Mutating an antibody Fv against a Propionispira DUF1883 domain-containing protein

Target, the DUF1883 domain-containing protein (possibly one domain of it): MNFIKYDLGPVAGGNKVRVTLDIQANVMLMDRMNFSLYNDSLAFKYFGGYYKNSPVTIDVPDTDHWYVIIDLGGAAGPVKTTCSVIS

Starting Fv, with heavy (HC) and light (LC) chains each numbered sequentially: VH: QVQLQQSGGGSVKPGGSLKLSCSASGFNIKDSHLSWVRQTPEKRLEWVASMLPYGDTLYPDTVKGRFTISRDTVKNIVYLQMSSLRSEDTAMYYCVRYRGAYRYWGQGTTVTVSS VL: DVLLTQTPLSLPVSLGEQASISCRSSQSLFQFFYFHNLEWYLQKPGQSPKLLIYKASNRASGVPDRFSGSGSGTDFTLKISRVEAEDLGIYYCFQHGFTWNTFGGGTKLEIK

A model of the two together, with the target as the first chain:
Amino acid sequence: MNFIKYDLGPVAGGNKVRVTLDIQANVMLMDRMNFSLYNDSLAFKYFGGYYKNSPVTIDVPDTDHWYVIIDLGGAAGPVKTTCSVIS
Amino acid sequence: QVQLQQSGGGSVKPGGSLKLSCSASGFNIKDSHLSWVRQTPEKRLEWVASMLPYGDTLYPDTVKGRFTISRDTVKNIVYLQMSSLRSEDTAMYYCVRYRGAYRYWGQGTTVTVSS
Amino acid sequence: DVLLTQTPLSLPVSLGEQASISCRSSQSLFQFFYFHNLEWYLQKPGQSPKLLIYKASNRASGVPDRFSGSGSGTDFTLKISRVEAEDLGIYYCFQHGFTWNTFGGGTKLEIK
Repeated sequence: MNFIKYDLGPVAGGNKVRVTLDIQANVMLMDRMNFSLYNDSLAFKYFGGYYKNSPVTIDVPDTDHWYVIIDLGGAAGPVKTTCSVIS
Repeated sequence: QVQLQQSGGGSVKPGGSLKLSCSASGFNIKDSHLSWVRQTPEKRLEWVASMLPYGDTLYPDTVKGRFTISRDTVKNIVYLQMSSLRSEDTAMYYCVRYRGAYRYWGQGTTVTVSS
Repeated sequence: DVLLTQTPLSLPVSLGEQASISCRSSQSLFQFFYFHNLEWYLQKPGQSPKLLIYKASNRASGVPDRFSGSGSGTDFTLKISRVEAEDLGIYYCFQHGFTWNTFGGGTKLEIK
């Protein structure tokens, strides 16, 4: 699959994730199980969606091991992204 | 290369029990996404058990409480324990591994439940 | 639970003809842009099912380009542009949900 992954490790609920993009993309926050389902091309649950503007902020709902996935929908080319956990 | 080799099928009377085995090679079943799917004599395919990454299990209501998926990560084998078997459980049983864009199916094992 | 309805149940074709198989879901299979949780399998006589299409429109590795998947939401189609003898068998659509997995009833592709 063609996507950008940020493995955030343990993140406490109540924090936020801030993502910057230079193009429109799907930006999705998911736990370990749902990342495995996404990666296996199966149904999965996530927070976030399709974003046209940067920066993107997503609330972390629970303390867990979290991933941020940026899915370009098959688009190619150089993409500059950042991802950080903020409180 | 990924292979799933199945064994443990056979004939059993209603109410009986049977344990199916699926021996994996070419990958480690630890944290793998695995399932059991059966094919009835009418050629319908039915999902009957899953083991998700990290150990969670799922079952349809038709087999919940009677079937248990489990694994032995040392021997690299996934199992389906079937109990309280009924005639409608008669089918070819397949083990399946999900990885990325690949779906790996075992060769199938026949289970026949009849008086 | 999610029901998948395939039509037709039996599809006789001549070699070289186009074949088209429909799968309708009782619920939307949309996940996000470019991702529908719908797969197509072919089971040839005496074999295990083999994946043809995943995410509704992506060909699996080694699948000839005469096979194509399309559709969205609840309505999906598998097309074979020119049927060959090795394409005979039973075709199934499949969805993997959050707590429930479902196969369609199957479509038998056979030569007239």

All structures here were computed rather than measured, so read every effect on binding as a prediction.

Trial 1. HC Arg103Lys and LC Phe33Ile were made together. The arginine, in CDR-H3, had hydrogen-bonded to the backbone of target Asp40, and the phenylalanine, in CDR-L1, had rested against target Tyr50. The modelled interaction got much weaker, and the Fv could no longer be placed reliably. Lysine lacks arginine's reach and forked hydrogen-bonding group, while isoleucine lacks an aromatic face, so either mutation could have been responsible.

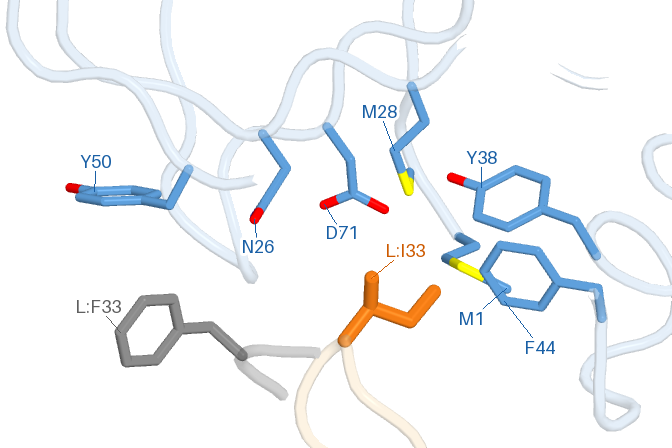
LC Phe33Ile, with the old side chain gray, the new one orange and target residues, including Phe44 and Tyr50, blue. Here and below, any dashes link polar atoms that lie close in one sampled model; the text counts only contacts that most of the models share.

Trial 2. LC Asn37Glu replaced a CDR-L1 residue that lay against target Ala43. This variant was expected to be a far weaker binder. No dependable structure emerged, though a longer, negatively charged side chain may have fitted poorly beside that small nonpolar residue.

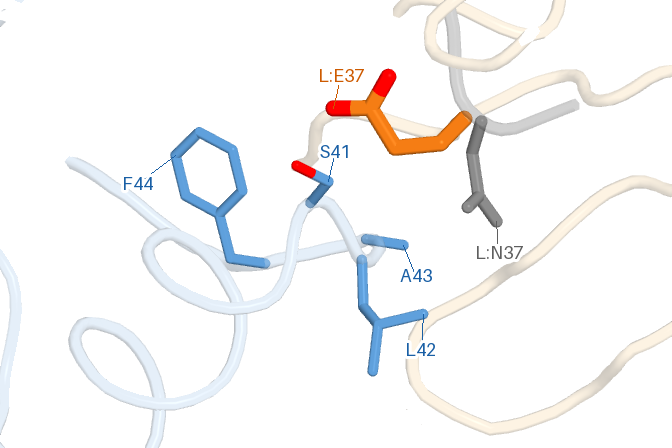
LC Asn37Glu with target Ser41, Leu42, Ala43 and Phe44.

Trial 3. HC Tyr54Trp was paired with LC Gln31Phe. The CDR-H2 tyrosine had touched target Arg32 and Met33, hydrogen-bonding to the former. The CDR-L1 glutamine had contacted target Ala43 and Phe44, hydrogen-bonded to the Phe44 backbone, and used its own backbone to bond to target Tyr46. Together the mutations greatly weakened the modelled interaction, leaving the binding geometry uncertain. Phenylalanine cannot make glutamine's side-chain hydrogen bond, but the bulkier tryptophan may also have contributed.

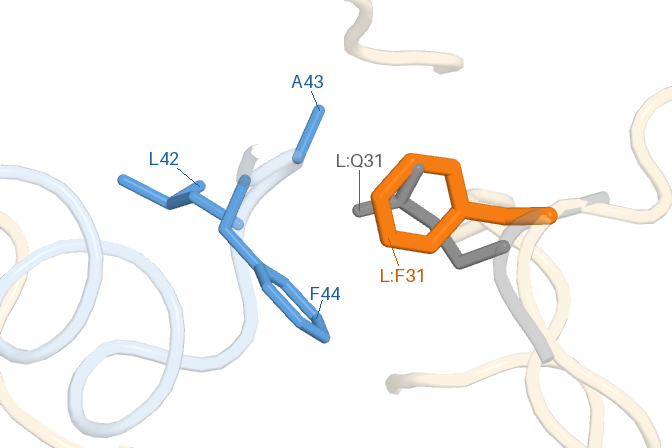
LC Gln31Phe with target Leu42, Ala43 and Phe44.

Trial 4. LC Gln31Lys changed only that glutamine, the partner of target Ala43, Phe44 and Tyr46. A weaker binder was expected, and the complex was too uncertain for its contacts to be read. The position probably suited a neutral amide able to pair with the target backbone.

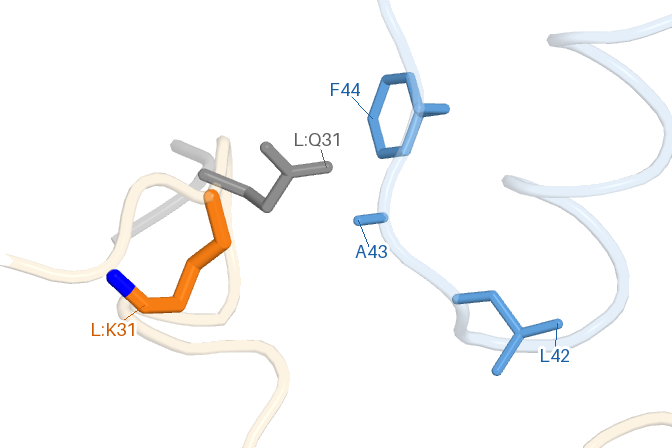
LC Gln31Lys beside target Leu42, Ala43 and Phe44.

Trial 5. LC Asn37Tyr put an aromatic ring where asparagine had touched target Ala43. The modelled interaction got weaker. Tyrosine reached target Leu42 and Phe44 as well, but its loop neighbours suffered: LC Gln31 lost its backbone bond to target Tyr46, LC Phe32 left target Tyr38, and LC Phe35 left target Ser41. Taken with the glutamate result, this suggested little room for anything larger than asparagine.

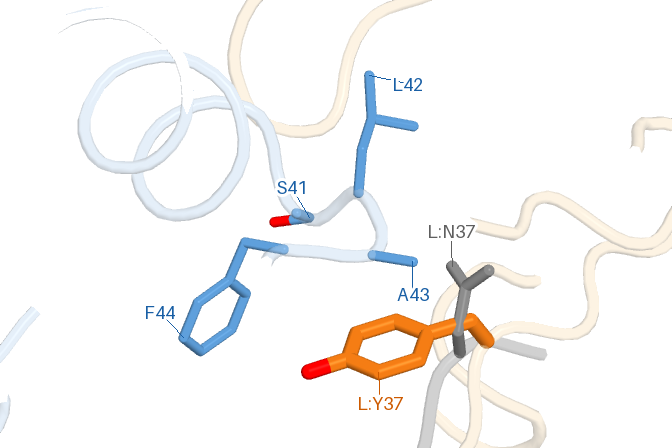
LC Asn37Tyr alongside target Ser41 through Phe44.

Trial 6. HC Tyr98Lys exchanged a CDR-H3 ring that leaned on target Leu42 for a flexible, charged chain. Predicted binding stayed about level, and the mutation was not kept. Lysine still touched Leu42, presumably through its hydrocarbon stem. Gains elsewhere, including a hydrogen bond from LC Tyr34 to target Asp71, may have offset the bonds lost from HC Arg103 to target Asp40 and from LC Gln31 to target Tyr46.

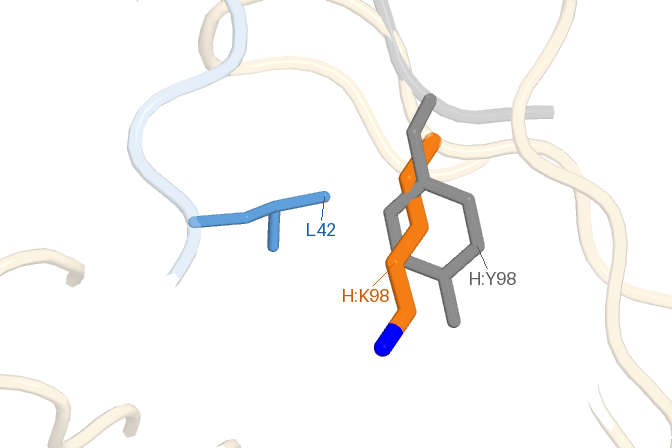
HC Tyr98Lys with target Leu42.

Trial 7. HC Tyr98Gly removed the same side chain from beside target Leu42 altogether. The result was expected to be a much weaker binder, with no trustworthy placement on the target. Since lysine had been tolerated, the likely cause was lost bulk against the leucine or a more flexible loop. The starting Fv remained the working design.

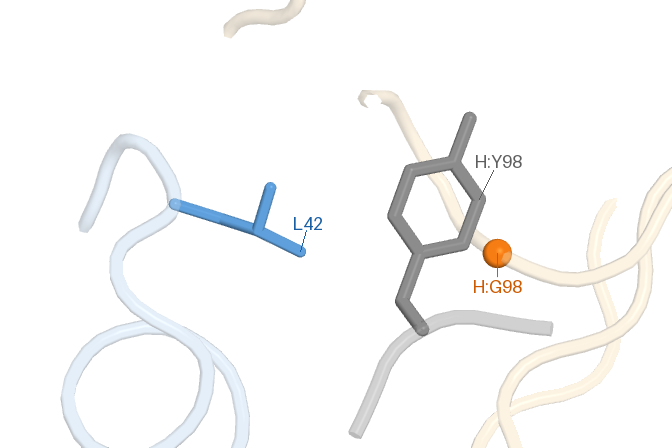
HC Tyr98Gly next to target Leu42.

Trial 8. HC Gly100Arg came with LC Asn58Tyr. The CDR-H3 glycine had hydrogen-bonded through its backbone to target Asp40, while the CDR-L2 asparagine had no consistent contact. The modelled interaction got stronger, and both entered the working design. The HC Arg100 backbone bonded to target Asp40 and Ser41, and LC Tyr58 bonded to the backbone of target Gly73. Nearby, HC Arg99 gained a salt bridge with target Asp40, and HC Arg103 a bond to the target Ser41 backbone. A better-seated CDR-H3, tyrosine's longer reach, or both could have explained the gain.

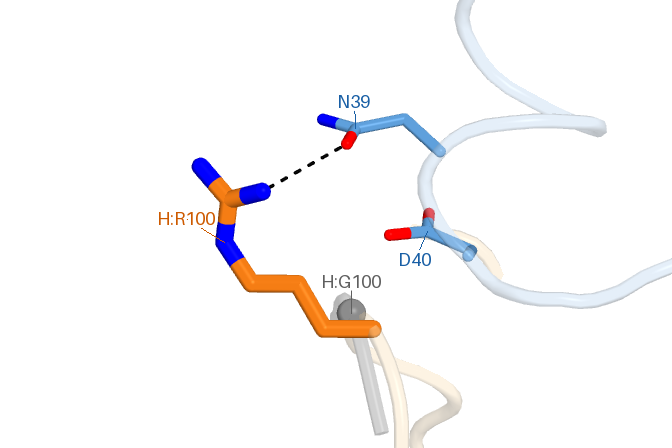
HC Gly100Arg with target Asn39 and Asp40.

Trial 9. HC Arg103Asn shortened the side chain that now hydrogen-bonded to the backbones of target Asp40 and Ser41. Compared with the working design, the modelled interaction became far weaker. Asparagine made no lasting contact, and HC Arg100 lost its backbone bonds to those same residues, although it touched target Asp40 and bonded to the target Asn39 backbone instead. Arginine's long reach seemed to anchor the loop, which also fitted the lysine-containing pair in trial 1.

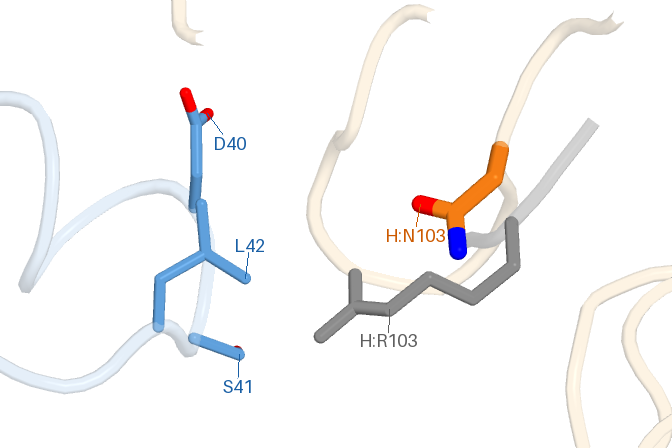
HC Arg103Asn with target Asp40, Ser41 and Leu42.

Trial 10. LC Tyr54Met altered a framework residue that only grazed target Ser41. Expected binding hardly moved, so the tyrosine stayed. Methionine brushed Ser41 just as lightly, and LC Lys55 lost its contact with that serine. The position was apparently too peripheral for this swap to matter.

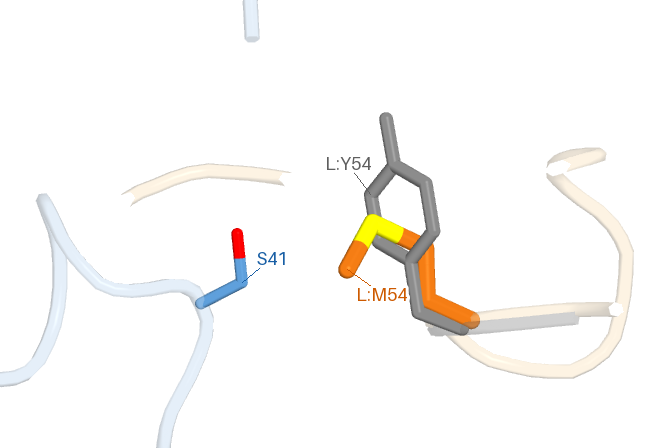
LC Tyr54Met near target Ser41.

Trial 11. LC Phe32Asn put a small polar residue in place of a CDR-L1 ring that contacted target Asn26, Met28, Tyr38, Phe44, Tyr46 and Asp71. The variant was expected to be a stronger binder and became the working design. Asparagine kept only target Asn26 and Tyr46, but its neighbours found new partners. LC Tyr34 gained target Asn26 and Tyr50, while LC Phe35 traded target Ser41 and Phe44 for Asp71. Despite its broad contacts, the ring may have kept the rest of the loop from settling.

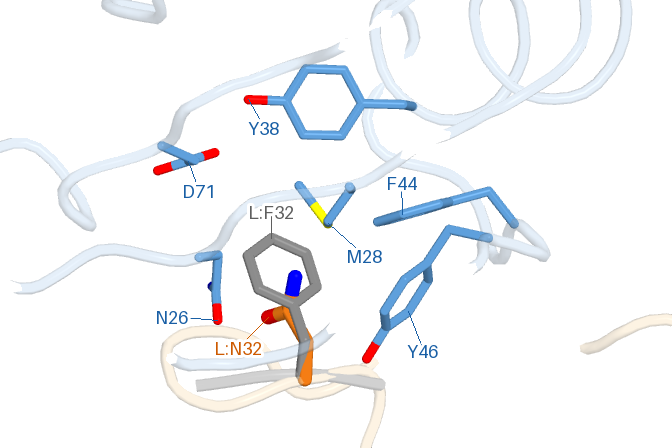
LC Phe32Asn among target Asn26, Met28, Tyr38, Phe44, Tyr46 and Asp71.

Trial 12. HC Pro53Tyr enlarged a CDR-H2 residue that by then only skimmed target Met33 and Ser36. The modelled interaction was about as strong as before, and proline was retained. Tyrosine lay against target Met33, Ser36, Leu37 and Asp40, hydrogen-bonding to Asp40 and the Ser36 backbone. Meanwhile HC Leu52 lost target Met33 and LC Lys55 lost target Met1. The contacts did not clearly explain why so much added packing brought no benefit.

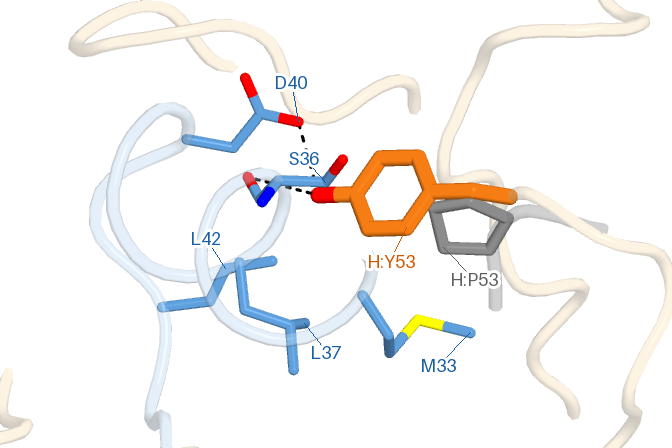
HC Pro53Tyr with target Met33, Ser36, Leu37, Asp40 and Leu42.

Trial 13. LC Phe35Tyr added a hydroxyl to the CDR-L1 ring lying against target Asp71 and Gly73. This strengthened the modelled interaction, and the mutation was carried forward. Tyrosine preserved that packing, reached target Met1 and hydrogen-bonded to Asp71. The likely benefit was giving a neighbouring carboxylate a donor without sacrificing the ring's fit.

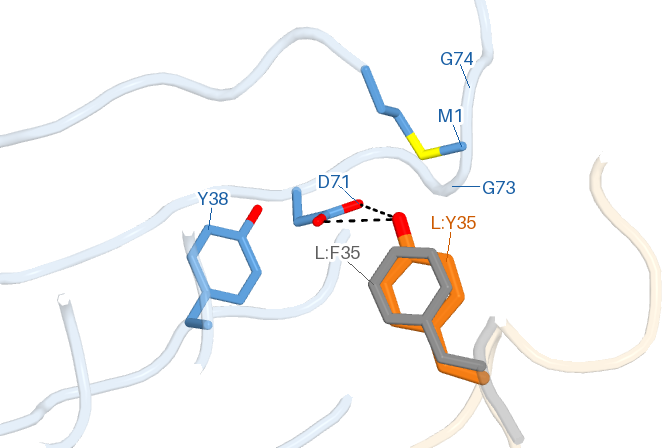
LC Phe35Tyr with target Met1, Tyr38, Asp71, Gly73 and Gly74.

Trial 14. LC Gln31Val and LC Phe33Met were combined. Glutamine had touched target Phe44 and bonded to its backbone, and phenylalanine had rested on target Tyr50. A much weaker binder was expected. Each replacement kept its packing partner, but valine lost the Phe44 hydrogen bond while its backbone gained one to target Tyr46. LC Asn32 left target Tyr46, and LC Tyr35 shifted its packing from target Asp71 and Gly73 to Tyr38 and Phe44. The loop appeared to have slipped, though neither mutation could be blamed alone.

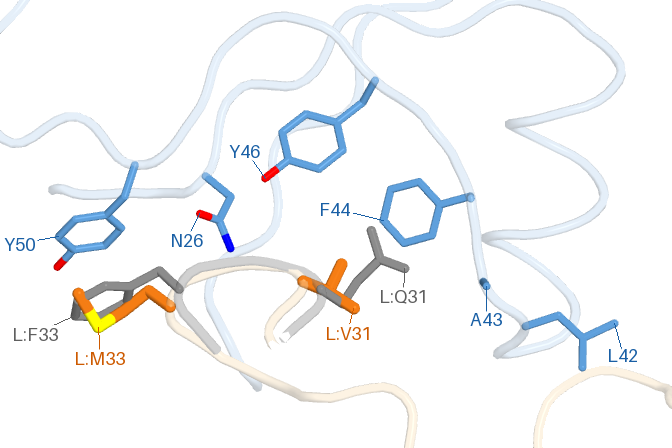
LC Gln31Val and LC Phe33Met with target residues including Phe44, Tyr46 and Tyr50.

Trial 15. HC Arg99Ala trimmed the CDR-H3 side chain that formed a salt bridge with target Asp40. There was little change in the modelled interaction, and the working design kept its arginine. Alanine scarcely reached Asp40, and LC Tyr35 lost touch with target Met1. The salt bridge seemed to add little, perhaps because pairing charges also costs them favorable contact with water.

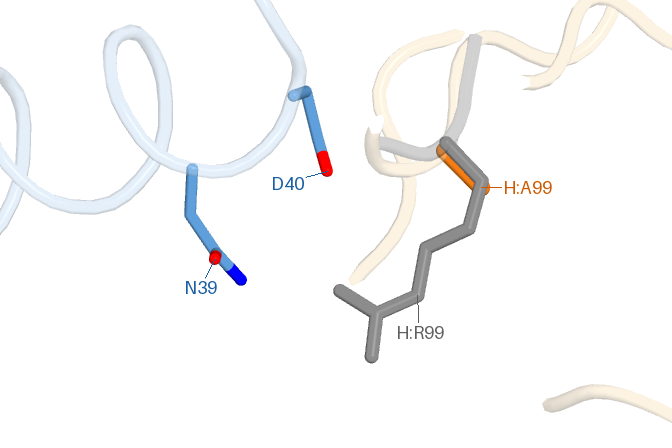
HC Arg99Ala beside target Asn39 and Asp40.

Trial 16. HC Tyr98His placed a smaller ring where tyrosine met target Leu42. The variant was expected to bind about equally well and was not adopted. Histidine held the Leu42 contact, and LC Tyr54 picked up target Met1. Alongside the lysine and glycine results, this implied that having a sizeable side chain mattered more than its exact chemistry.

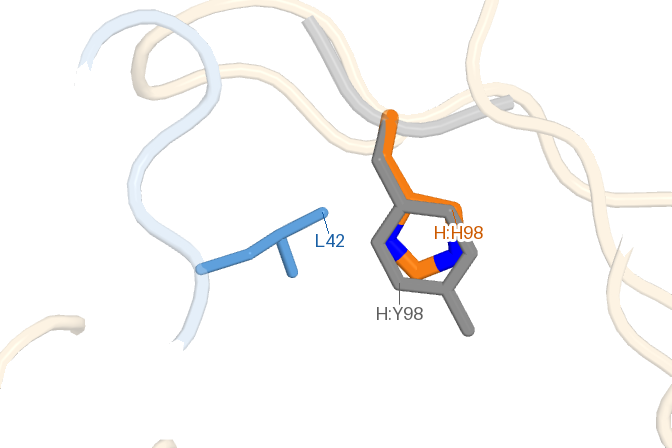
HC Tyr98His with target Leu42.

Trial 17. LC Tyr34Gln replaced a CDR-L1 ring that spanned target Asn26, Tyr50, Leu72 and Gly73. The modelled interaction got weaker, so the tyrosine was kept. Glutamine touched only Gly73, against which LC Tyr58 no longer packed, and a new bond from the LC Phe33 backbone to target Asn26 did not compensate. The broad ring probably bridged this patch in a way a slender polar chain could not.

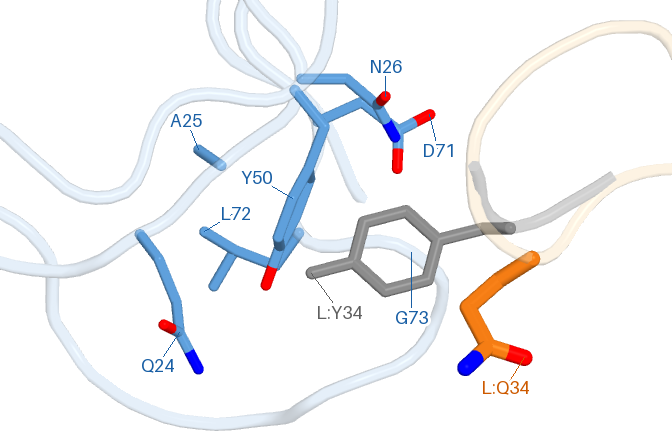
LC Tyr34Gln with target residues including Asn26, Tyr50, Leu72 and Gly73.

The best design overall came from trial 13 and carried HC Gly100Arg with LC Phe32Asn, Phe35Tyr and Asn58Tyr. It was expected to be a much stronger binder than the starting Fv, and its interface was modelled with confidence.

Final Fv: VH: QVQLQQSGGGSVKPGGSLKLSCSASGFNIKDSHLSWVRQTPEKRLEWVASMLPYGDTLYPDTVKGRFTISRDTVKNIVYLQMSSLRSEDTAMYYCVRYRRAYRYWGQGTTVTVSS VL: DVLLTQTPLSLPVSLGEQASISCRSSQSLFQNFYYHNLEWYLQKPGQSPKLLIYKASYRASGVPDRFSGSGSGTDFTLKISRVEAEDLGIYYCFQHGFTWNTFGGGTKLEIK

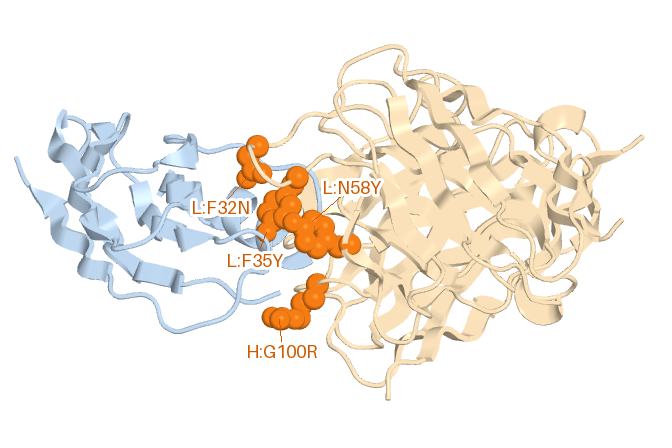
The whole final complex, with the target pale blue, the Fv pale orange and side chains that differ from the start as orange spheres.

For this target, the predictions favored a binder that hydrogen-bonded to the backbone from target Asp40 to Phe44 while covering the nonpolar side chains there. That meant a long arginine at HC 103 and, apparently, a neutral amide at LC 31. Target Leu42 was covered by HC His33, LC His96 and HC 98, where tyrosine, histidine or lysine served. Compact LC Asn37 suited the space beside target Ala43, and LC Phe98, which was never varied, lay along target Ala43 to Lys45.

Around target Tyr50 and Asp71 to Gly73, the predictions favored tyrosines: LC 34 for broad packing and LC 35 for a hydroxyl directed at Asp71, with asparagine preferred to a bulky phenylalanine at LC 32. LC Phe33 and LC Tyr58 also met this patch, but like HC Arg100 they were tested only in paired mutations.

The changes to avoid, by these predictions, were glycine at HC 98, a shorter residue at HC 103, larger residues at LC 37, and replacement of LC Gln31 or LC Tyr34. Extra contacts at HC 53 and the salt bridge from HC 99 made little predicted difference, so a side chain was best judged by how the whole loop sat around it.